The target is a bacterial ACT domain-containing protein.

Target sequence: MNHTNLTLSLLADTFAICRLESDAGIPSWALAGDFFSVTRTKEELSLVCLQKIVPEGTRCEKDFRSIKVEGPLDFALVGVLASLTKALAQEEISIMAISTFDTDYLLVKEAQVDRAVQKLSQAGHRFV

Starting minibinder sequence: SALRDFLAAVLEILDENPDPDSARVATKVNGHIGILTFAGVSKEQLERDKAQLRAYLEEADREQ

Here is the predicted structure of the unmutated complex.
Amino acid sequence: MNHTNLTLSLLADTFAICRLESDAGIPSWALAGDFFSVTRTKEELSLVCLQKIVPEGTRCEKDFRSIKVEGPLDFALVGVLASLTKALAQEEISIMAISTFDTDYLLVKEAQVDRAVQKLSQAGHRFV
Amino acid sequence: SALRDFLAAVLEILDENPDPDSARVATKVNGHIGILTFAGVSKEQLERDKAQLRAYLEEADREQ
């Protein structure tokens, strides 16, 4: 009644979520690869980027995998992200959600990713 | 390069942004997906970021 069965994929790369000082320059390594996110606020410079390129000593959380919702999502489609996060919350799996114009990505710790895939499959979603 | 094309597109959008201290650019160029979000930053900080991205663009242009 309130969710659509989605096609999902698990991206091959491992990502890190890094924190730099709010006035730090955007590092060139943060822009590498096929997917990244850079957020600057008054409090921090936050990066989502390929883990393998993060320099030693960088303050970061590591070992994230990314679950991508395949295919462009129609903007009128309601509750896609909420449905996914509700299912994962039932397993107490923490996520970081990143939305683009076309779709959503969910970052999940490597240690929890198999449980996440299993739960989302049980909810009716298909992994390709 | 996909990074070069991405940086050029991002800089064009940022140069035309009427509110530079609150901007979000999400774009996809040749399979390279990047999101840059600026929330509550000063005009000076945004201009520093734009200058740095422009320097990266110039470097990418030299790579051939």
């Amino acid at each position: 009644m309130n969710h659509t069965n989605l096609t999902l994929s698990l991206l091959a790369d491992t990502f890190a979520i890094c924190r730099l000082e709010s006035d730090a320059g955007i590092p060139s390594w943060a822009l590498a690869g096929d997917f990244f996110s850079v957020t600057r606020t008054k409090e921090e410079l936050s990066l989502v980027c390929l883990q393998k390129i993060v320099p030693e000593g960088t303050r970061c959380e590591k070992d994230f995998r990314s679950i991508k919702v395949e295919g462009p999502l129609d903007f009128a489609l309601v509750g896609v992200l909420a449905s996914l996060t509700k299912a994962l919350a039932q397993e107490e799996i923490s996520i970081m959600a990143i939305s683009t114009f076309d779709t959503d990505y969910l970052l999940v710790k490597e240690a929890q990713v198999d449980r996440a895939v299993q739960k989302l499959s049980q909810a009716g979603h298909r992994f390709v | 390069s996909a990074l070069r094309d991405f940086l050029a597109a991002v800089l064009e959008i940022l140069d035309e942004n009427p509110d530079p201290d609150s901007a979000r650019v999400a774009t996809k160029v040749n399979g390279h997906i990047g999101i840059l979000t600026f929330a509550g930053v000063s005009k000076e900080q945004l201009e520093r970021d734009k200058a740095q991205l422009r320097a990266y663009l110039e470097e990418a242009d030299r790579e051939q």

All structures and binding effects described here are predicted by computation, and none has been measured.

The first mutant applies I35V+F38L+L53I+Y56W to the starting design, the initial baseline. On the binder's second strand, I35 pairs with the backbone of target F36 and V38 and rests against S37 and T100, while F38 grazes target R40. On its second helix, L53 brushes target L31, and Y56 lies against target P27, S28 and L31, hydrogen-bonding to the backbone of I26 and S28. The predicted effect is negative. Although L38 sits more fully against target R40, V35 no longer reaches T100 and W56 makes neither hydrogen bond, losses that may outweigh the added packing.

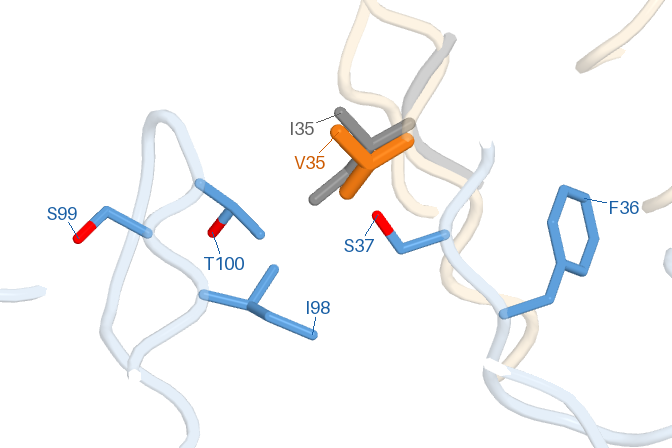
I35V beside target F36, S37 and T100, with the old side chain gray, the new one orange and target residues blue. The close-ups each come from a single predicted structure, whose polar contacts are dashed; the text counts only contacts that most of the models share.

Y56H changes only the binder tyrosine that bonds to target I26 and S28. It scores below the baseline. Histidine keeps the bond to I26 but loses the bond to S28 and the packing against P27, suggesting that the smaller ring cannot span this patch as tyrosine does.

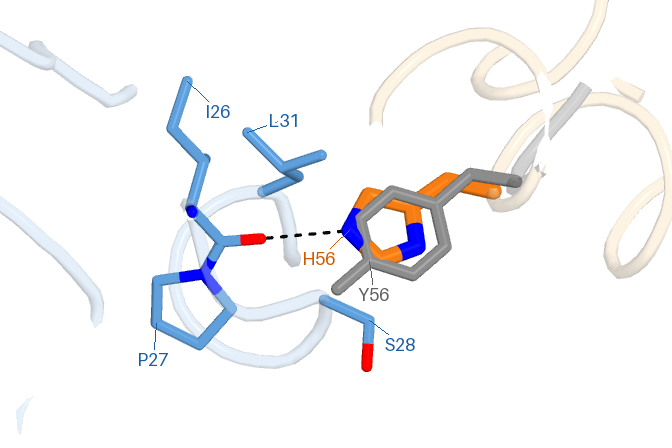
Y56H with target I26, P27, S28 and L31.

I33K+T37I+D49Y+Q52F alters both strand and helix. Binder I33 and T37 pair with the target backbone and contact F35 and T39, respectively. Binder D49 forms a salt bridge with target R40, and Q52 bonds to the backbone of target I26. The result is a large predicted loss. No reliable complex emerges, though removing the helix's salt bridge and hydrogen bond is a plausible contributor.

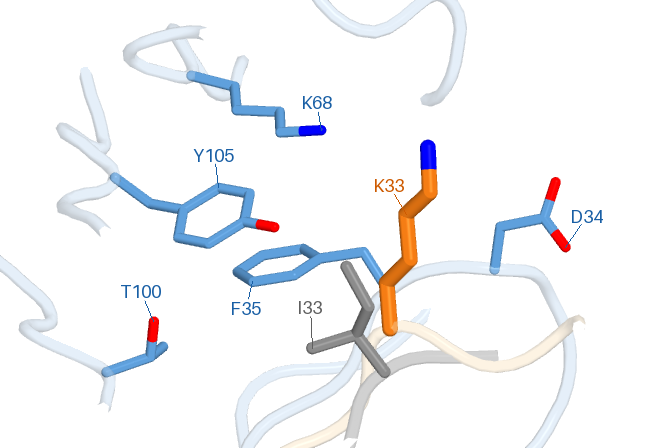
I33K among target D34, F35, K68, T100 and Y105.

L36I reshapes a binder strand residue in marginal contact with target F36 and V38. The prediction is essentially unchanged, and the baseline stays. Isoleucine only grazes V38, so this peripheral site appears to accept either hydrophobic isomer.

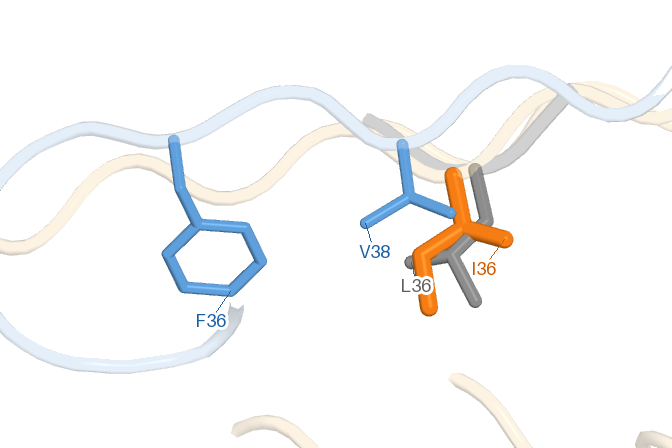
L36I next to target F36 and V38.

In L3M+R24D+Q52L+L53I, the two original binder leucines lightly touch target L31, while R24 and Q52 bond to the target backbone at S99 and I26, respectively. This mutant scores below the baseline. D24 and I53 make no lasting contact, and L52 keeps its packing against target G25 and I26 without the hydrogen bond. The two missing bonds are a likely cause, although neither is tested alone.

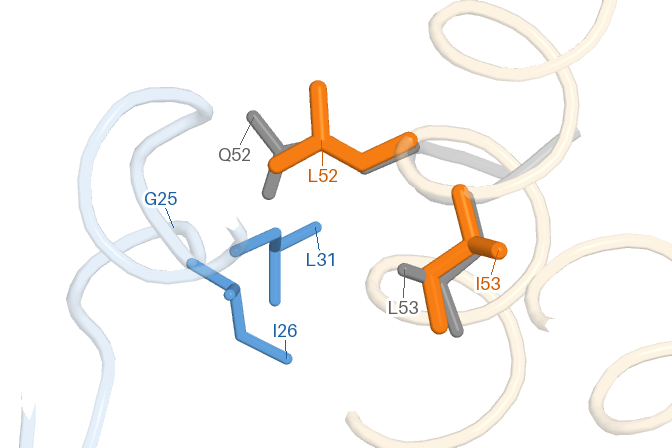
Q52L+L53I with target G25, I26 and L31.

F6H+L7F+G34S+T37V involves the binder's first helix and second strand. F6 rests on target F36, G34 just reaches the same residue, L7 skims target L31, and T37 lies against target T39. The predicted effect is strongly negative. The binder cannot be placed with confidence, but more polar residues around target F36 may suit its aromatic ring poorly.

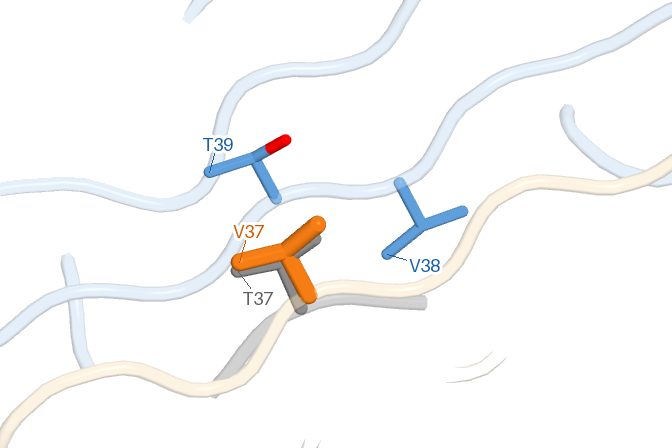
T37V beside target V38 and T39.

A39L enlarges a binder residue whose only contact is a backbone hydrogen bond with target R40. The predicted effect is neutral, and the mutation is not kept. Leucine preserves that bond and adds packing against target T41, which apparently contributes little.

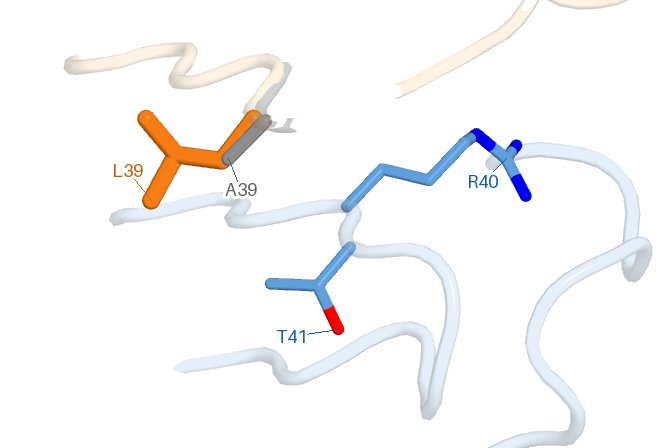
A39L with target R40 and T41.

G34A adds a methyl group where the binder strand passes close to target F36. It brings a predicted loss. Alanine now packs against F36, but binder H32 loses both its contact with that residue and its bond to the backbone of target L31. Glycine may leave room that lets its neighbors settle against the target.

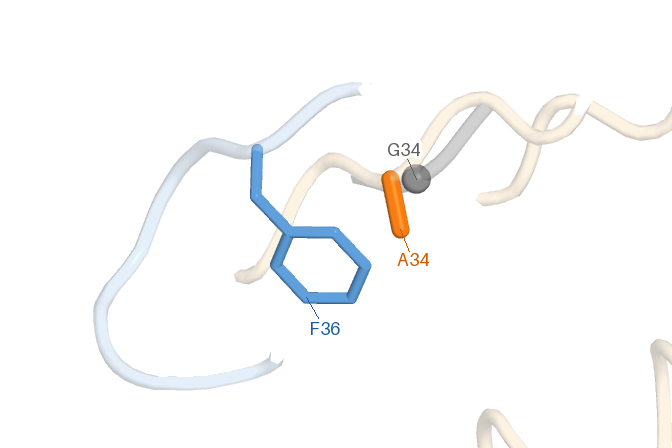
G34A beside target F36.

I33M+T37D+D49S+Y56F replaces the binder side chains touching target F35 and T39, the salt-bridge partner of target R40, and the tyrosine bonded to target I26 and S28. It scores far below the baseline. Its binding geometry is uncertain, but serine lacks the charge and phenylalanine the hydroxyl that probably help anchor the second helix.

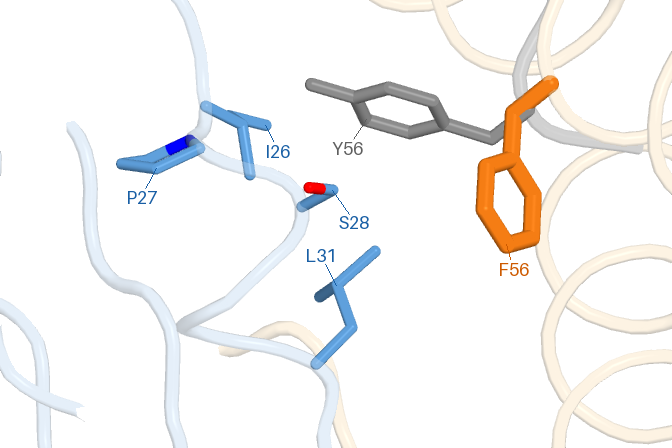
Y56F, overlaid on the baseline pose, with target I26, P27, S28 and L31.

L7I+I33G+G34V+L36E centers on the binder strand, where I33 rests on target F35 and both G34 and L36 graze target F36; L7 lies at the edge of target L31. A large predicted loss follows. There is no dependable model of the contacts. Glycine could loosen the strand, valine could crowd F36, and glutamate would bring charge to a nonpolar patch.

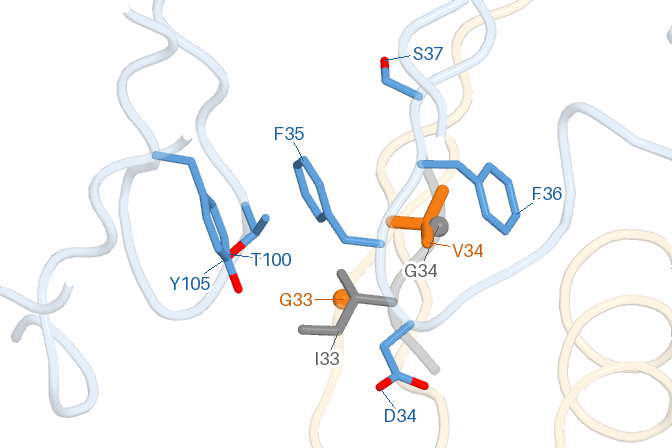
I33G+G34V, overlaid on the baseline pose, with target D34, F35, F36 and Y105.

F6L+R24K+L36H+Y56V changes the binder ring on target F36, the arginine bonded to target S99, the leucine near target V38, and the tyrosine covering target P27, S28 and L31. The effect is predicted to be strongly negative. The complex is too uncertain to interpret, although losing both aromatic side chains may be costly.

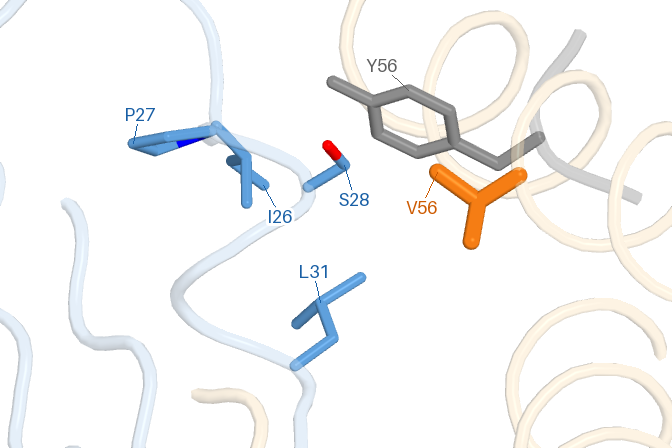
Y56V with target I26, P27, S28 and L31.

I33T acts on the binder residue that pairs with the backbone of target D34 and F36 and contacts F35. It yields a large predicted gain and becomes the baseline. Threonine retains those interactions; elsewhere, binder L36 and F38 gain packing against target V38 and I26, respectively, while H32 loses its packing against target F36. Threonine keeps a strand-favoring branched shape and may better suit a site near the acidic D34, but the contacts do not explain the size of the gain.

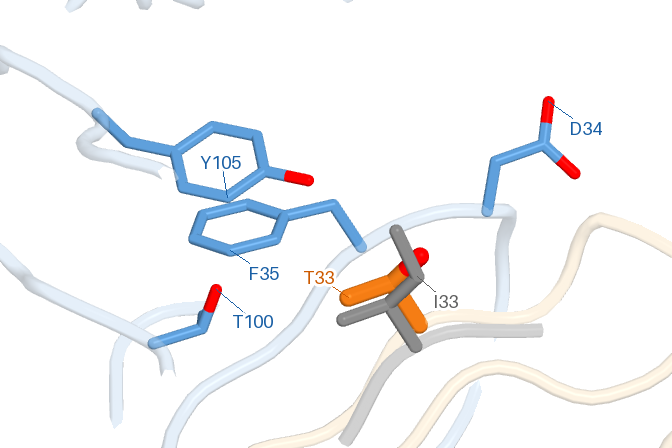
I33T among target D34, F35, T100 and Y105.

A26V+I35V+G40N+Q45N is built on the T33 baseline, in which binder A26 and I35 both contact target T100, G40 brushes target K42, and Q45 lies along target R40. The mutant scores far below that baseline. No trustworthy arrangement is found. I35V may again forfeit the T100 contact, but its share cannot be separated from the others.

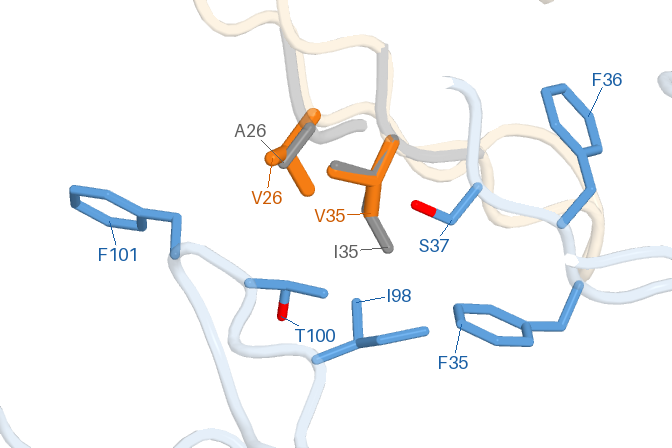
A26V+I35V with target F35, S37, T100 and F101.

A26S+K28E+V29S+A39E mostly concerns the binder's first strand. A26 contacts target T100, K28 sits near the similarly charged target K68, V29 has no consistent partner, and A39, on the second strand, pairs with target R40. The predicted effect is positive, and all four mutations join the baseline. E28 packs against and hydrogen-bonds to target T100, despite the nearby negative charge of D102, and binder T33 gains a hydrogen bond and packing with target Y105. S26 only skims the target, S29 stays clear of it, and E39 keeps the backbone bond. Relief of repulsion from K68 and the Y105 bond are possible causes, but no mutation is isolated.

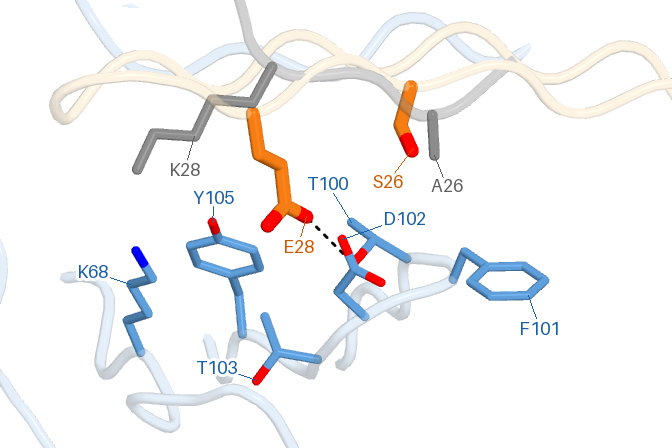
A26S+K28E with target K68, T100, F101, D102 and Y105.

L46F alters a residue of the binder's second helix that has no persistent target contact. It scores level with the baseline and is not retained. Phenylalanine also finds no partner, which probably explains the indifference.

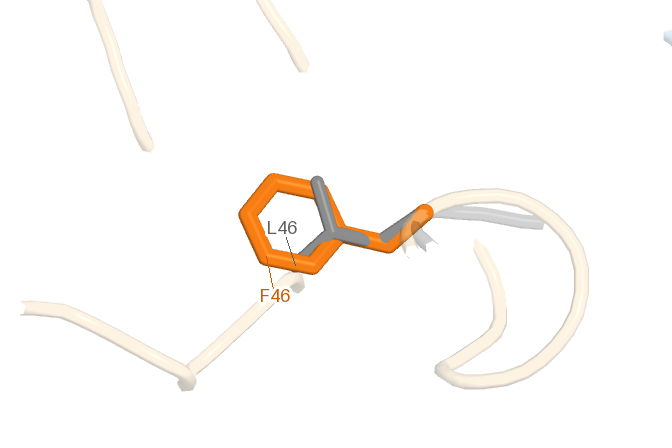
L46F, with no target residue near enough to be drawn.

E28S removes the binder glutamate that bonds to target T100 near D102. No appreciable change is predicted, so E28 remains. Serine makes no stable contact, suggesting that the T100 bond is dispensable or offset by repulsion from D102. If this position contributed to the earlier gain, removing lysine may have mattered more than adding glutamate.

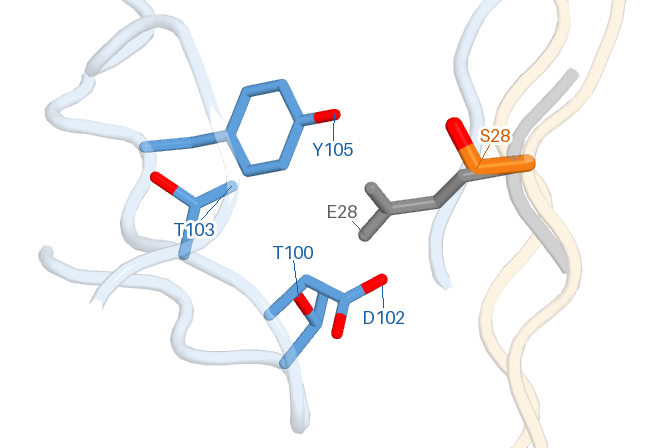
E28S with target T100, D102, T103 and Y105.

In G31I+F38A+E39D+L53Q, the original binder G31 and L53 lightly touch target D34 and I26, respectively, while F38 packs against target R40 and E39 pairs with its backbone. The predicted loss is large, and the baseline stands. No confident structure is available to explain it. Replacing a loop glycine and two large hydrophobic residues might disturb the binder's own fold.

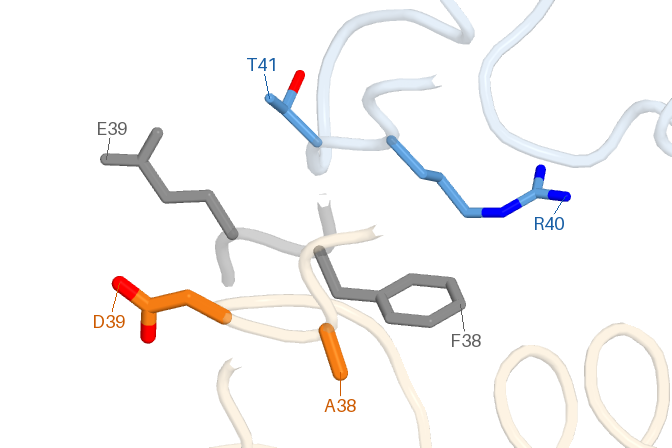
F38A+E39D beside target R40 and T41.

The best design overall carries A26S+K28E+V29S+I33T+A39E and scores far above the starting design in the predictions.

Final sequence: SALRDFLAAVLEILDENPDPDSARVSTESNGHTGILTFEGVSKEQLERDKAQLRAYLEEADREQ

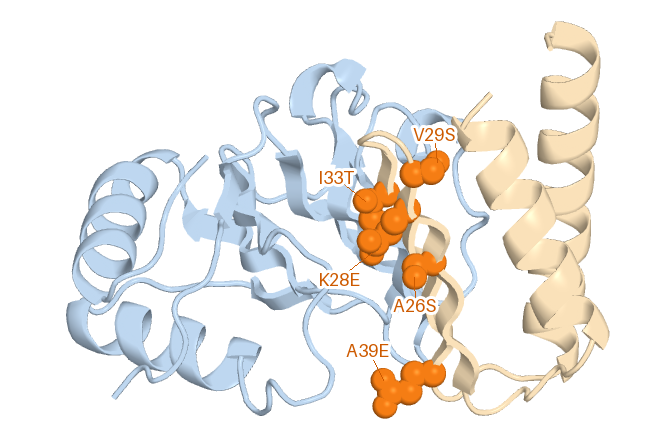
The final complex, with the target pale blue, the binder pale orange and side chains that differ from the start as orange spheres.

The predictions favor a binder strand whose positions 33, 35, 37 and 39 pair with the target backbone from D34 to R40. Threonine at 33, beside target F35 and Y105, is the best-supported improvement. Binder I35 and T37 supply branched side chains for packing, though they are varied only in combinations, while position 39 is tolerant. Around target F36, the preferred arrangement keeps glycine at binder position 34 and, less certainly, phenylalanine at 6.

On the second helix, the predictions favor tyrosine at 56 for its combination of packing and hydrogen bonds to the target backbone. Combined mutants also point to an acid at 49 for target R40, an amide at 52 for target I26 and, on the first strand, arginine at 24 for target S99. The changes to avoid are adding bulk at 34, trading these polar anchors for hydrophobic contact alone and, probably, placing a positive charge at 28 near target K68.